User: The target is a Pseudomonas type III effector: MIGIPPHSPLNNPLNAAPPEELRQRPEAGVPDRESIRMGVREEDAYRTLDVFFDVAEANGIKDLNPSHGKPYLDNNLNPPGNVVPLSVHFRPDRPDDTYSPGHLKAVNNFGTQLDARLKQLNIRNVGPEE

The starting nanobody, numbered sequentially, is: ELQLVESGGGLVQAGGSLTVSCAASGFTSRTGASGWSRQAPGKERELVAAIFRKGNTFYADTVKGRFTISRDNAKNTLYLQMNSLKPEDTAMYYCAKSISDDSEYTIYWGQGTQVTVSG

The two are predicted to dock like this:
Amino acid sequence: MIGIPPHSPLNNPLNAAPPEELRQRPEAGVPDRESIRMGVREEDAYRTLDVFFDVAEANGIKDLNPSHGKPYLDNNLNPPGNVVPLSVHFRPDRPDDTYSPGHLKAVNNFGTQLDARLKQLNIRNVGPEE
Amino acid sequence: ELQLVESGGGLVQAGGSLTVSCAASGFTSRTGASGWSRQAPGKERELVAAIFRKGNTFYADTVKGRFTISRDNAKNTLYLQMNSLKPEDTAMYYCAKSISDDSEYTIYWGQGTQVTVSG
Repeated sequence: MIGIPPHSPLNNPLNAAPPEELRQRPEAGVPDRESIRMGVREEDAYRTLDVFFDVAEANGIKDLNPSHGKPYLDNNLNPPGNVVPLSVHFRPDRPDDTYSPGHLKAVNNFGTQLDARLKQLNIRNVGPEE
Repeated sequence: ELQLVESGGGLVQAGGSLTVSCAASGFTSRTGASGWSRQAPGKERELVAAIFRKGNTFYADTVKGRFTISRDNAKNTLYLQMNSLKPEDTAMYYCAKSISDDSEYTIYWGQGTQVTVSG
């Protein structure tokens, strides 16, 4: 009678399912979106930036620093028109480059509330898909 | 009647400085953003700088560090200080001011002031 060695999985190396918990969990402590990039029509640029700052204030974000890319004409829009690239980037608030729980919540709320507000105002992201 | 009147444009050599001003009249206490946009011949109008109702400022990447927006609320005047000017800054500069109420957001524009940078 032989001892039973550990079973060898030679017959199913590619069929083994990994634990779902390990694959499905996002990395904790990182916002859903550290960067938000969008393109808006030129006539919406002031209003969109106004919304950025209003939503930031509502969530206690004091250091919002949006940036503005070079406007370009998009002839594929209906009607055709100028598009203004806008972006905002978040950074960790702790010296060790991690997000505090409060800041993490604020950044995630910013993204969700921004999306809802822009939809409410009919401000569409018309920029390139990148 | 709501009016925005720009002034202070002119011809300046590359590397020089210029201040443009925007006098606002007829605007009530319902204010939103104020800002400067520019349009060069054959190009699209672009936002250059803005100041929002809570004092946040915004600058296009092409002008950061060179241009400074400010306002004098007592005089209802918006300023754009432009330093280290380049030929590519040549444009008609338009003042803009928004009014936001419960359901509407309206932007008013001035007629513009020409800035020409030679060199």

Advisor: All structures and binding effects here are computed predictions, not experimental measurements.

User: What does F52N+N56F+F58Y do to the binder?

Advisor: On the target, F52 touches L49, D50 and F53; N56 meets F53; and F58 covers L49, P66, S67 and H68. The predicted effect is strongly negative, so the starting design remains the current lead. No reliable pose emerges, and no single change can be blamed.

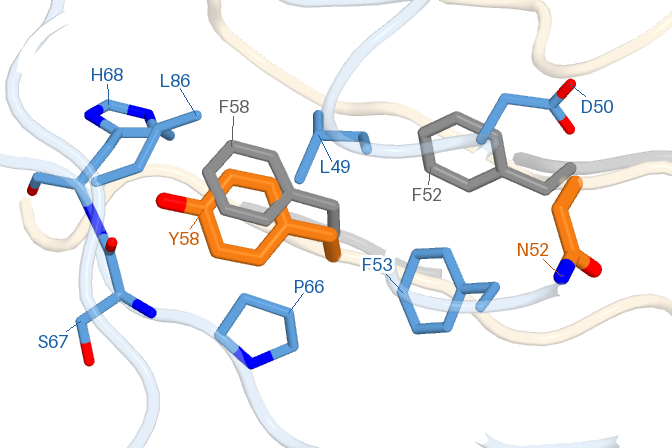
F58Y and F52N near target L49, F53 and H68, with old side chains gray, new ones orange and target residues blue. The close-ups each come from a single predicted structure, whose polar contacts are dashed; the discussion ignores those that don't recur across predictions.

User: What about N56H+S98E+Y105W?

Advisor: Binder N56 touches target F53, S98 has no stable partner, and Y105 contacts target Y46 and R47 while hydrogen-bonding to D50. This variant scores far above the start and becomes the current lead. H56 keeps target F53, and E98 meets Y46 and the R47 backbone, despite the nearby negative D50. W105 hydrogen-bonds to target D44 and the E43 backbone and rests against R47, L121 and I123. Its larger ring may bury more nonpolar surface, though the changes are not separated here.

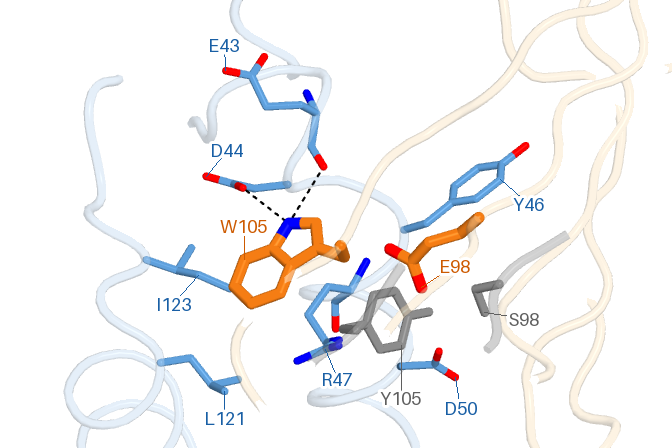
Y105W and S98E near target D44, Y46, R47, L121 and I123.

User: And E104D, in CDR3?

Advisor: E104 only grazes target R47. The computed effect is neutral, and the change is dropped. D104 has no lasting contact, suggesting a peripheral position.

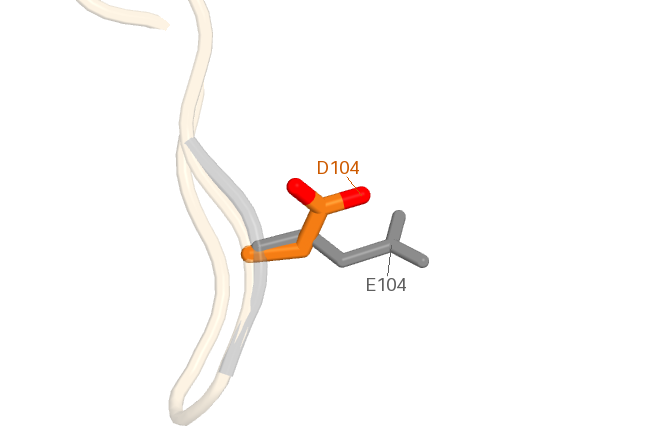
E104D, with no target residue close enough to draw.

User: How does H56M+E98Y+E104Q fare?

Advisor: H56 touches target F53, E98 meets Y46 and R47, and E104 skims R47. The combination is predicted to weaken binding greatly and is set aside. Without a trustworthy pose, crowding at position 98 is only a guess.

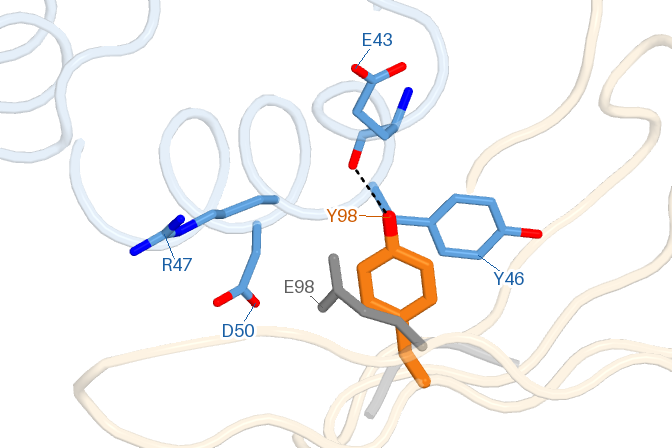
E98Y near target E43, Y46, R47 and D50.

User: What does H56I do alone?

Advisor: H56, in CDR2, lies against target F53. The variant scores far below the current lead. I56 still touches F53, but binder G35 loses its backbone hydrogen bond to target Y46. A branched, nonpolar side chain may seat the binder differently from flat, polar histidine.

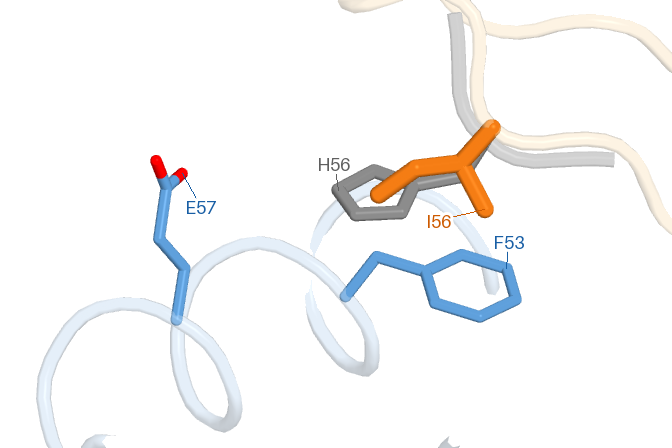
H56I near target F53 and E57.

User: What about reversing a charge with D101K?

Advisor: D101, in CDR3, brushes target R47. Predicted binding is about the same, so D101 stays. K101 finds no steady partner. The framework gains contacts with target H68 and P71 while W105 loses those with E43 and D44, perhaps an even trade.

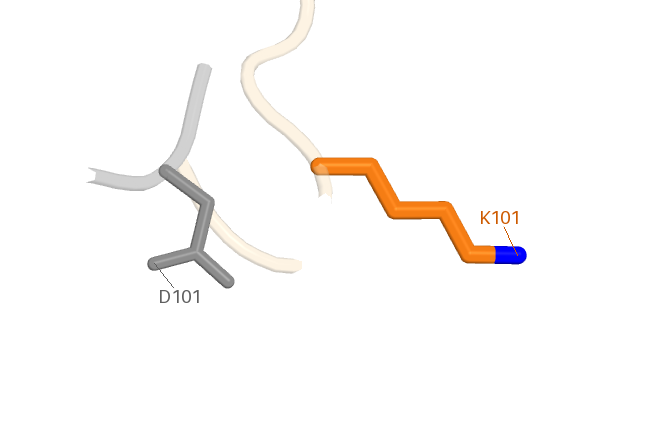
D101K, with the old binder laid onto the new pose and no target residue near enough to draw.

User: And E98D?

Advisor: E98 leans on target Y46 and hydrogen-bonds to the R47 backbone. Shortening it is computed to be highly unfavorable, so E98 stays. D98 still touches Y46 and forms a salt bridge with R47, but lacks the backbone bond. Aspartate may offer too little nonpolar chain beside the Y46 ring.

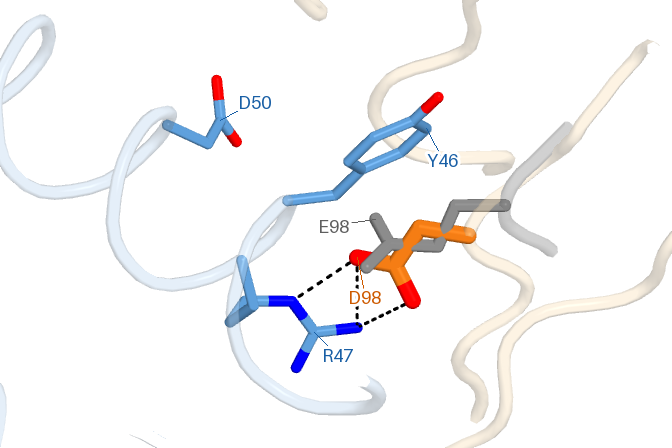
E98D near target Y46, R47 and D50.

User: What happens on reverting with W105Y?

Advisor: W105 spans target E43, D44, R47, L121 and I123. The reversion falls far below the current lead. Y105 keeps D44 and R47 but loses L121, I123 and the E43 backbone bond. This isolates a contribution from tryptophan, probably its reach into that hydrophobic patch.

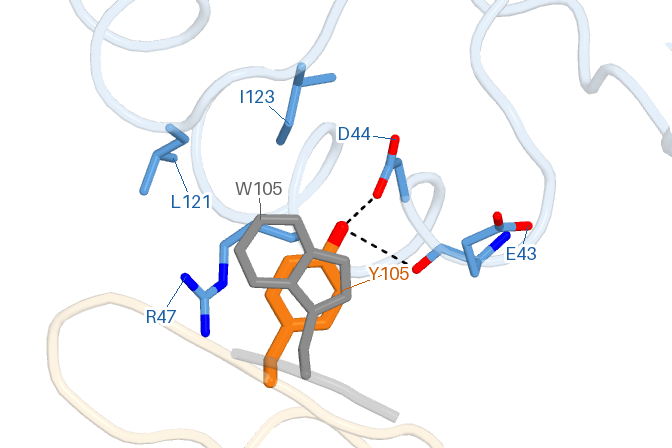
W105Y near target E43, D44, R47, L121 and I123.

User: How about A96Y?

Advisor: A96, in CDR3, sits against target Y46. The predicted effect is sharply negative, and alanine stays. No dependable pose results; a space that suits a methyl group probably cannot hold a ring.

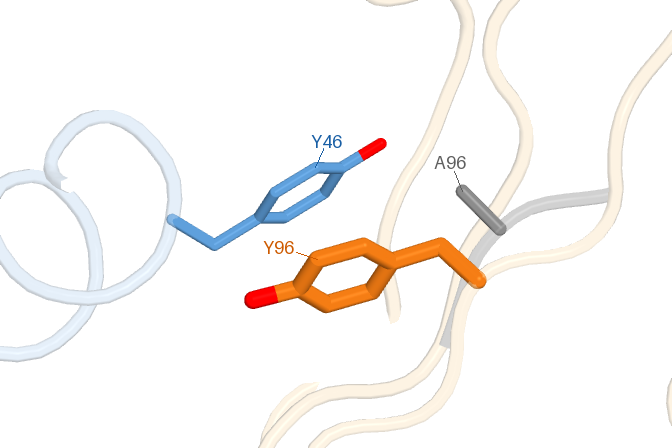
A96Y beside target Y46.

User: What does F52W+S100H+D101F give?

Advisor: F52 contacts target Y46, L49, D50 and F53, while S100 and D101 hardly reach R47. The variant scores far below the current lead. Its placement is uncertain, and although added bulk is a plausible cause, any of the changes could be responsible.

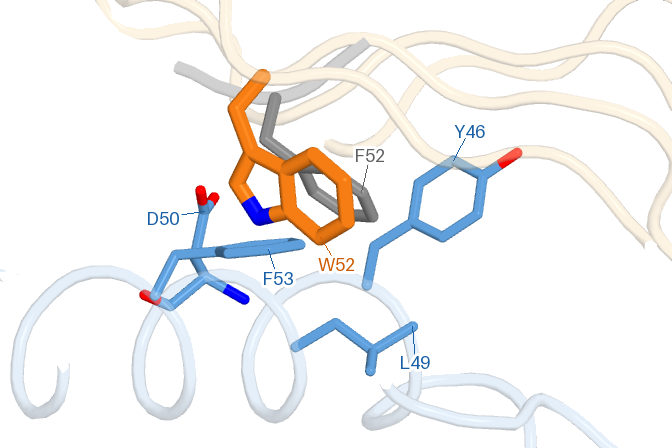
F52W near target Y46, L49, D50 and F53, with the variant laid onto the earlier design's pose.

User: And R53K, in CDR2?

Advisor: Binder R53 makes a backbone hydrogen bond to target D50 and a salt bridge with D54. The change is predicted to strengthen binding and joins the current lead. K53 has no persistent contact, while framework E44 gains target P71 and Y72, and E46 gains P71. Releasing arginine may let the framework settle closer, but the local contacts do not explain the gain.

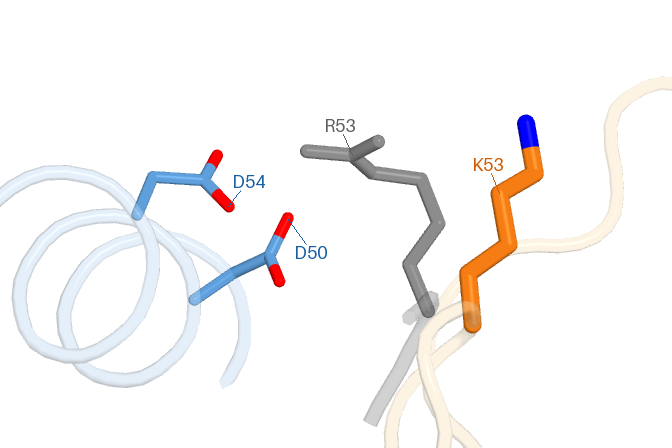
R53K near target D50 and D54.

User: What about E98W?

Advisor: In the current lead, E98 rests on target Y46. Tryptophan is computed to be very unfavorable and is not kept. No convincing pose is found, possibly because the ring is too large for this space.

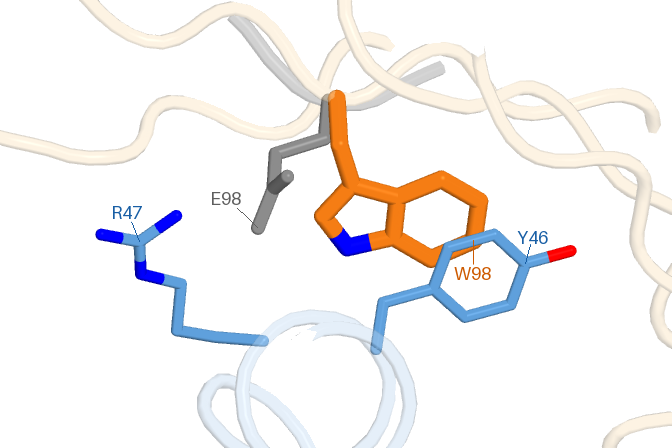
E98W near target Y46 and R47.

User: How does F58S do?

Advisor: F58, in CDR2, covers target L49, P66, S67 and H68. The predicted effect is positive, making this the current lead. S58 touches P66 and hydrogen-bonds to H68. Binder Y59 now pairs backbone to backbone with target H68, binder K64 bonds to the target N65 backbone, and binder A50 meets Y46. The smaller side chain probably lets this target loop approach more closely.

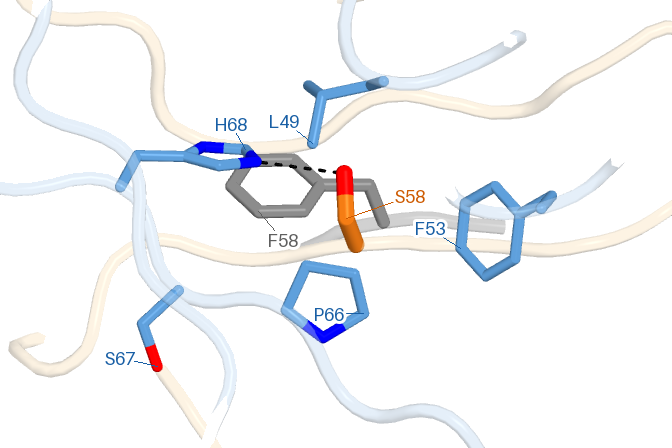
F58S near target L49, P66, S67 and H68.

User: And E98I?

Advisor: E98 now touches target Y46 and holds R47 through a salt bridge and a bond to its backbone. The variant scores level with the current lead and is not adopted. I98 keeps only Y46, suggesting that a medium-sized side chain covering that ring matters more than charge.

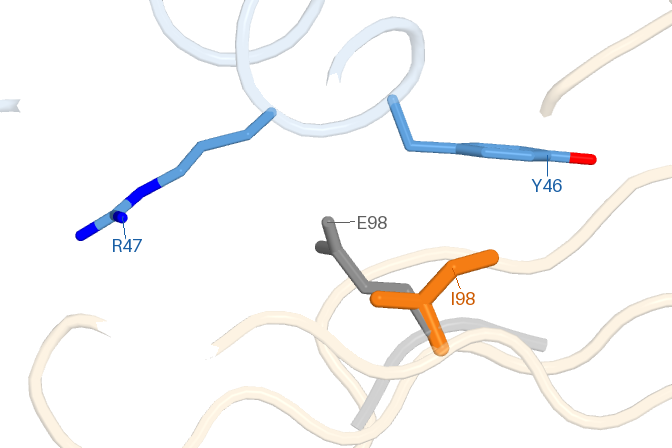
E98I near target Y46 and R47.

User: What does S100D do?

Advisor: S100, in CDR3, hydrogen-bonds to target R47. Predicted binding hardly moves, so serine stays. D100 forms a salt bridge with R47, perhaps offset by lost contacts with target N65 and P66.

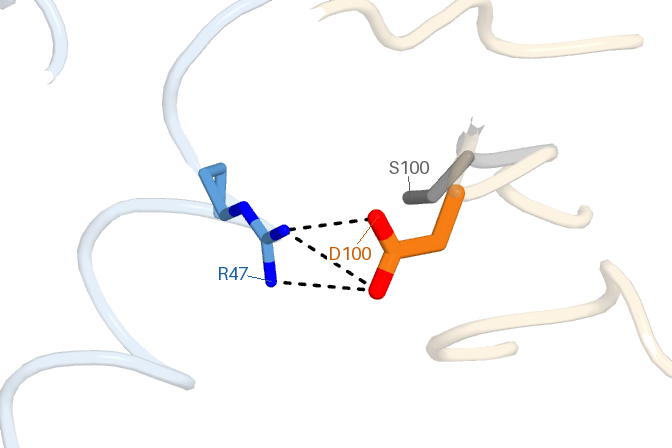
S100D beside target R47.

User: How about I107L?

Advisor: I107, in CDR3, lies against target E43 and Y46. The predicted effect is neutral, leaving the current lead in place. L107 touches the same residues, so either aliphatic shape seems to fit.

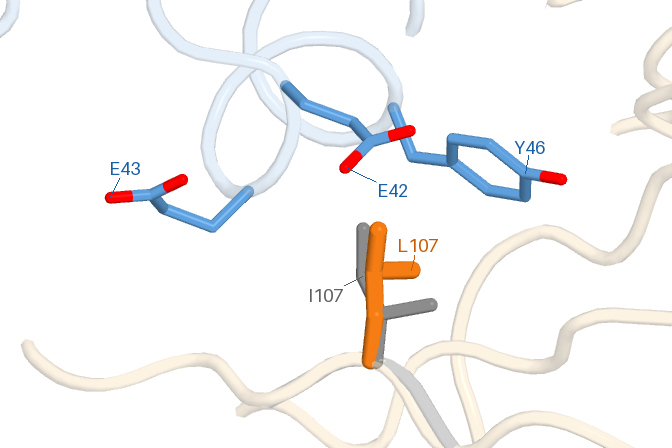
I107L near target E42, E43 and Y46.

User: And S29V, in CDR1?

Advisor: S29 has no consistent target contact. The variant scores about the same and is not carried forward. V29 also finds no partner, probably lying outside the interface.

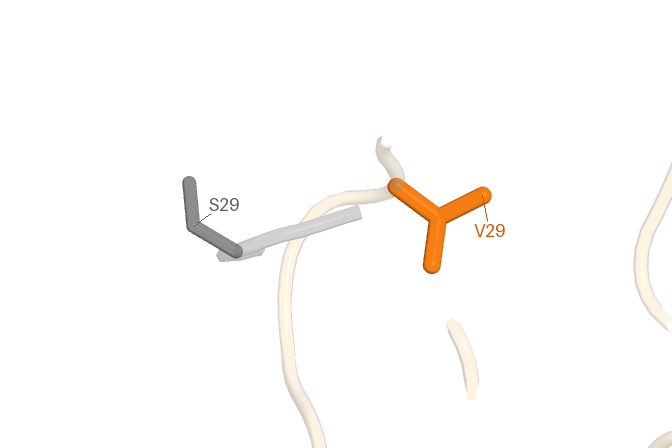
S29V, with the old binder laid onto the new pose and no target residue within drawing range.

User: Which design is best overall?

Advisor: R53K+N56H+F58S+S98E+Y105W scores far above the start and has a confidently predicted interface: ELQLVESGGGLVQAGGSLTVSCAASGFTSRTGASGWSRQAPGKERELVAAIFKKGHTSYADTVKGRFTISRDNAKNTLYLQMNSLKPEDTAMYYCAKEISDDSEWTIYWGQGTQVTVSG

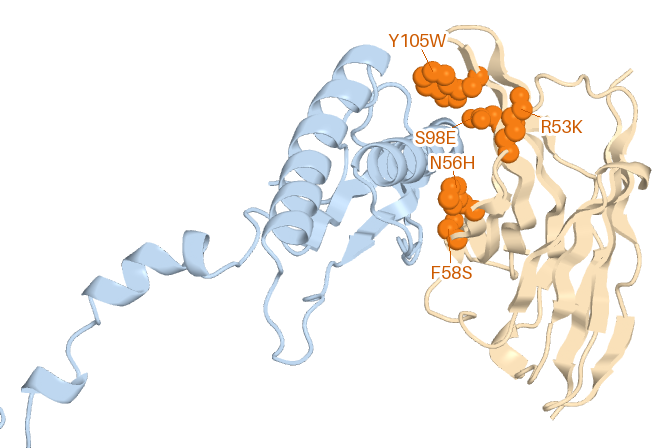
The final complex, with the target pale blue, the binder pale orange and side chains that differ from the start as orange spheres.

User: What does this target want from a binder?

Advisor: The predictions favor a close fit around target Y46, built from small binder residues A33, A50 and A96, aliphatic L47 and I107, and glutamate or isoleucine at 98. Along the same helix, binder F52 and H56 cover target F53. They also favor tryptophan at 105, reaching target L121 and I123, a small polar serine at 58 beside target H68, and lysine over arginine at 53.

They disfavor large rings at binder positions 96 and 98, aspartate at 98 and isoleucine at 56. Extra salt bridges to target R47 bring no evident predicted gain, so shape appears to matter more here than added charge pairing.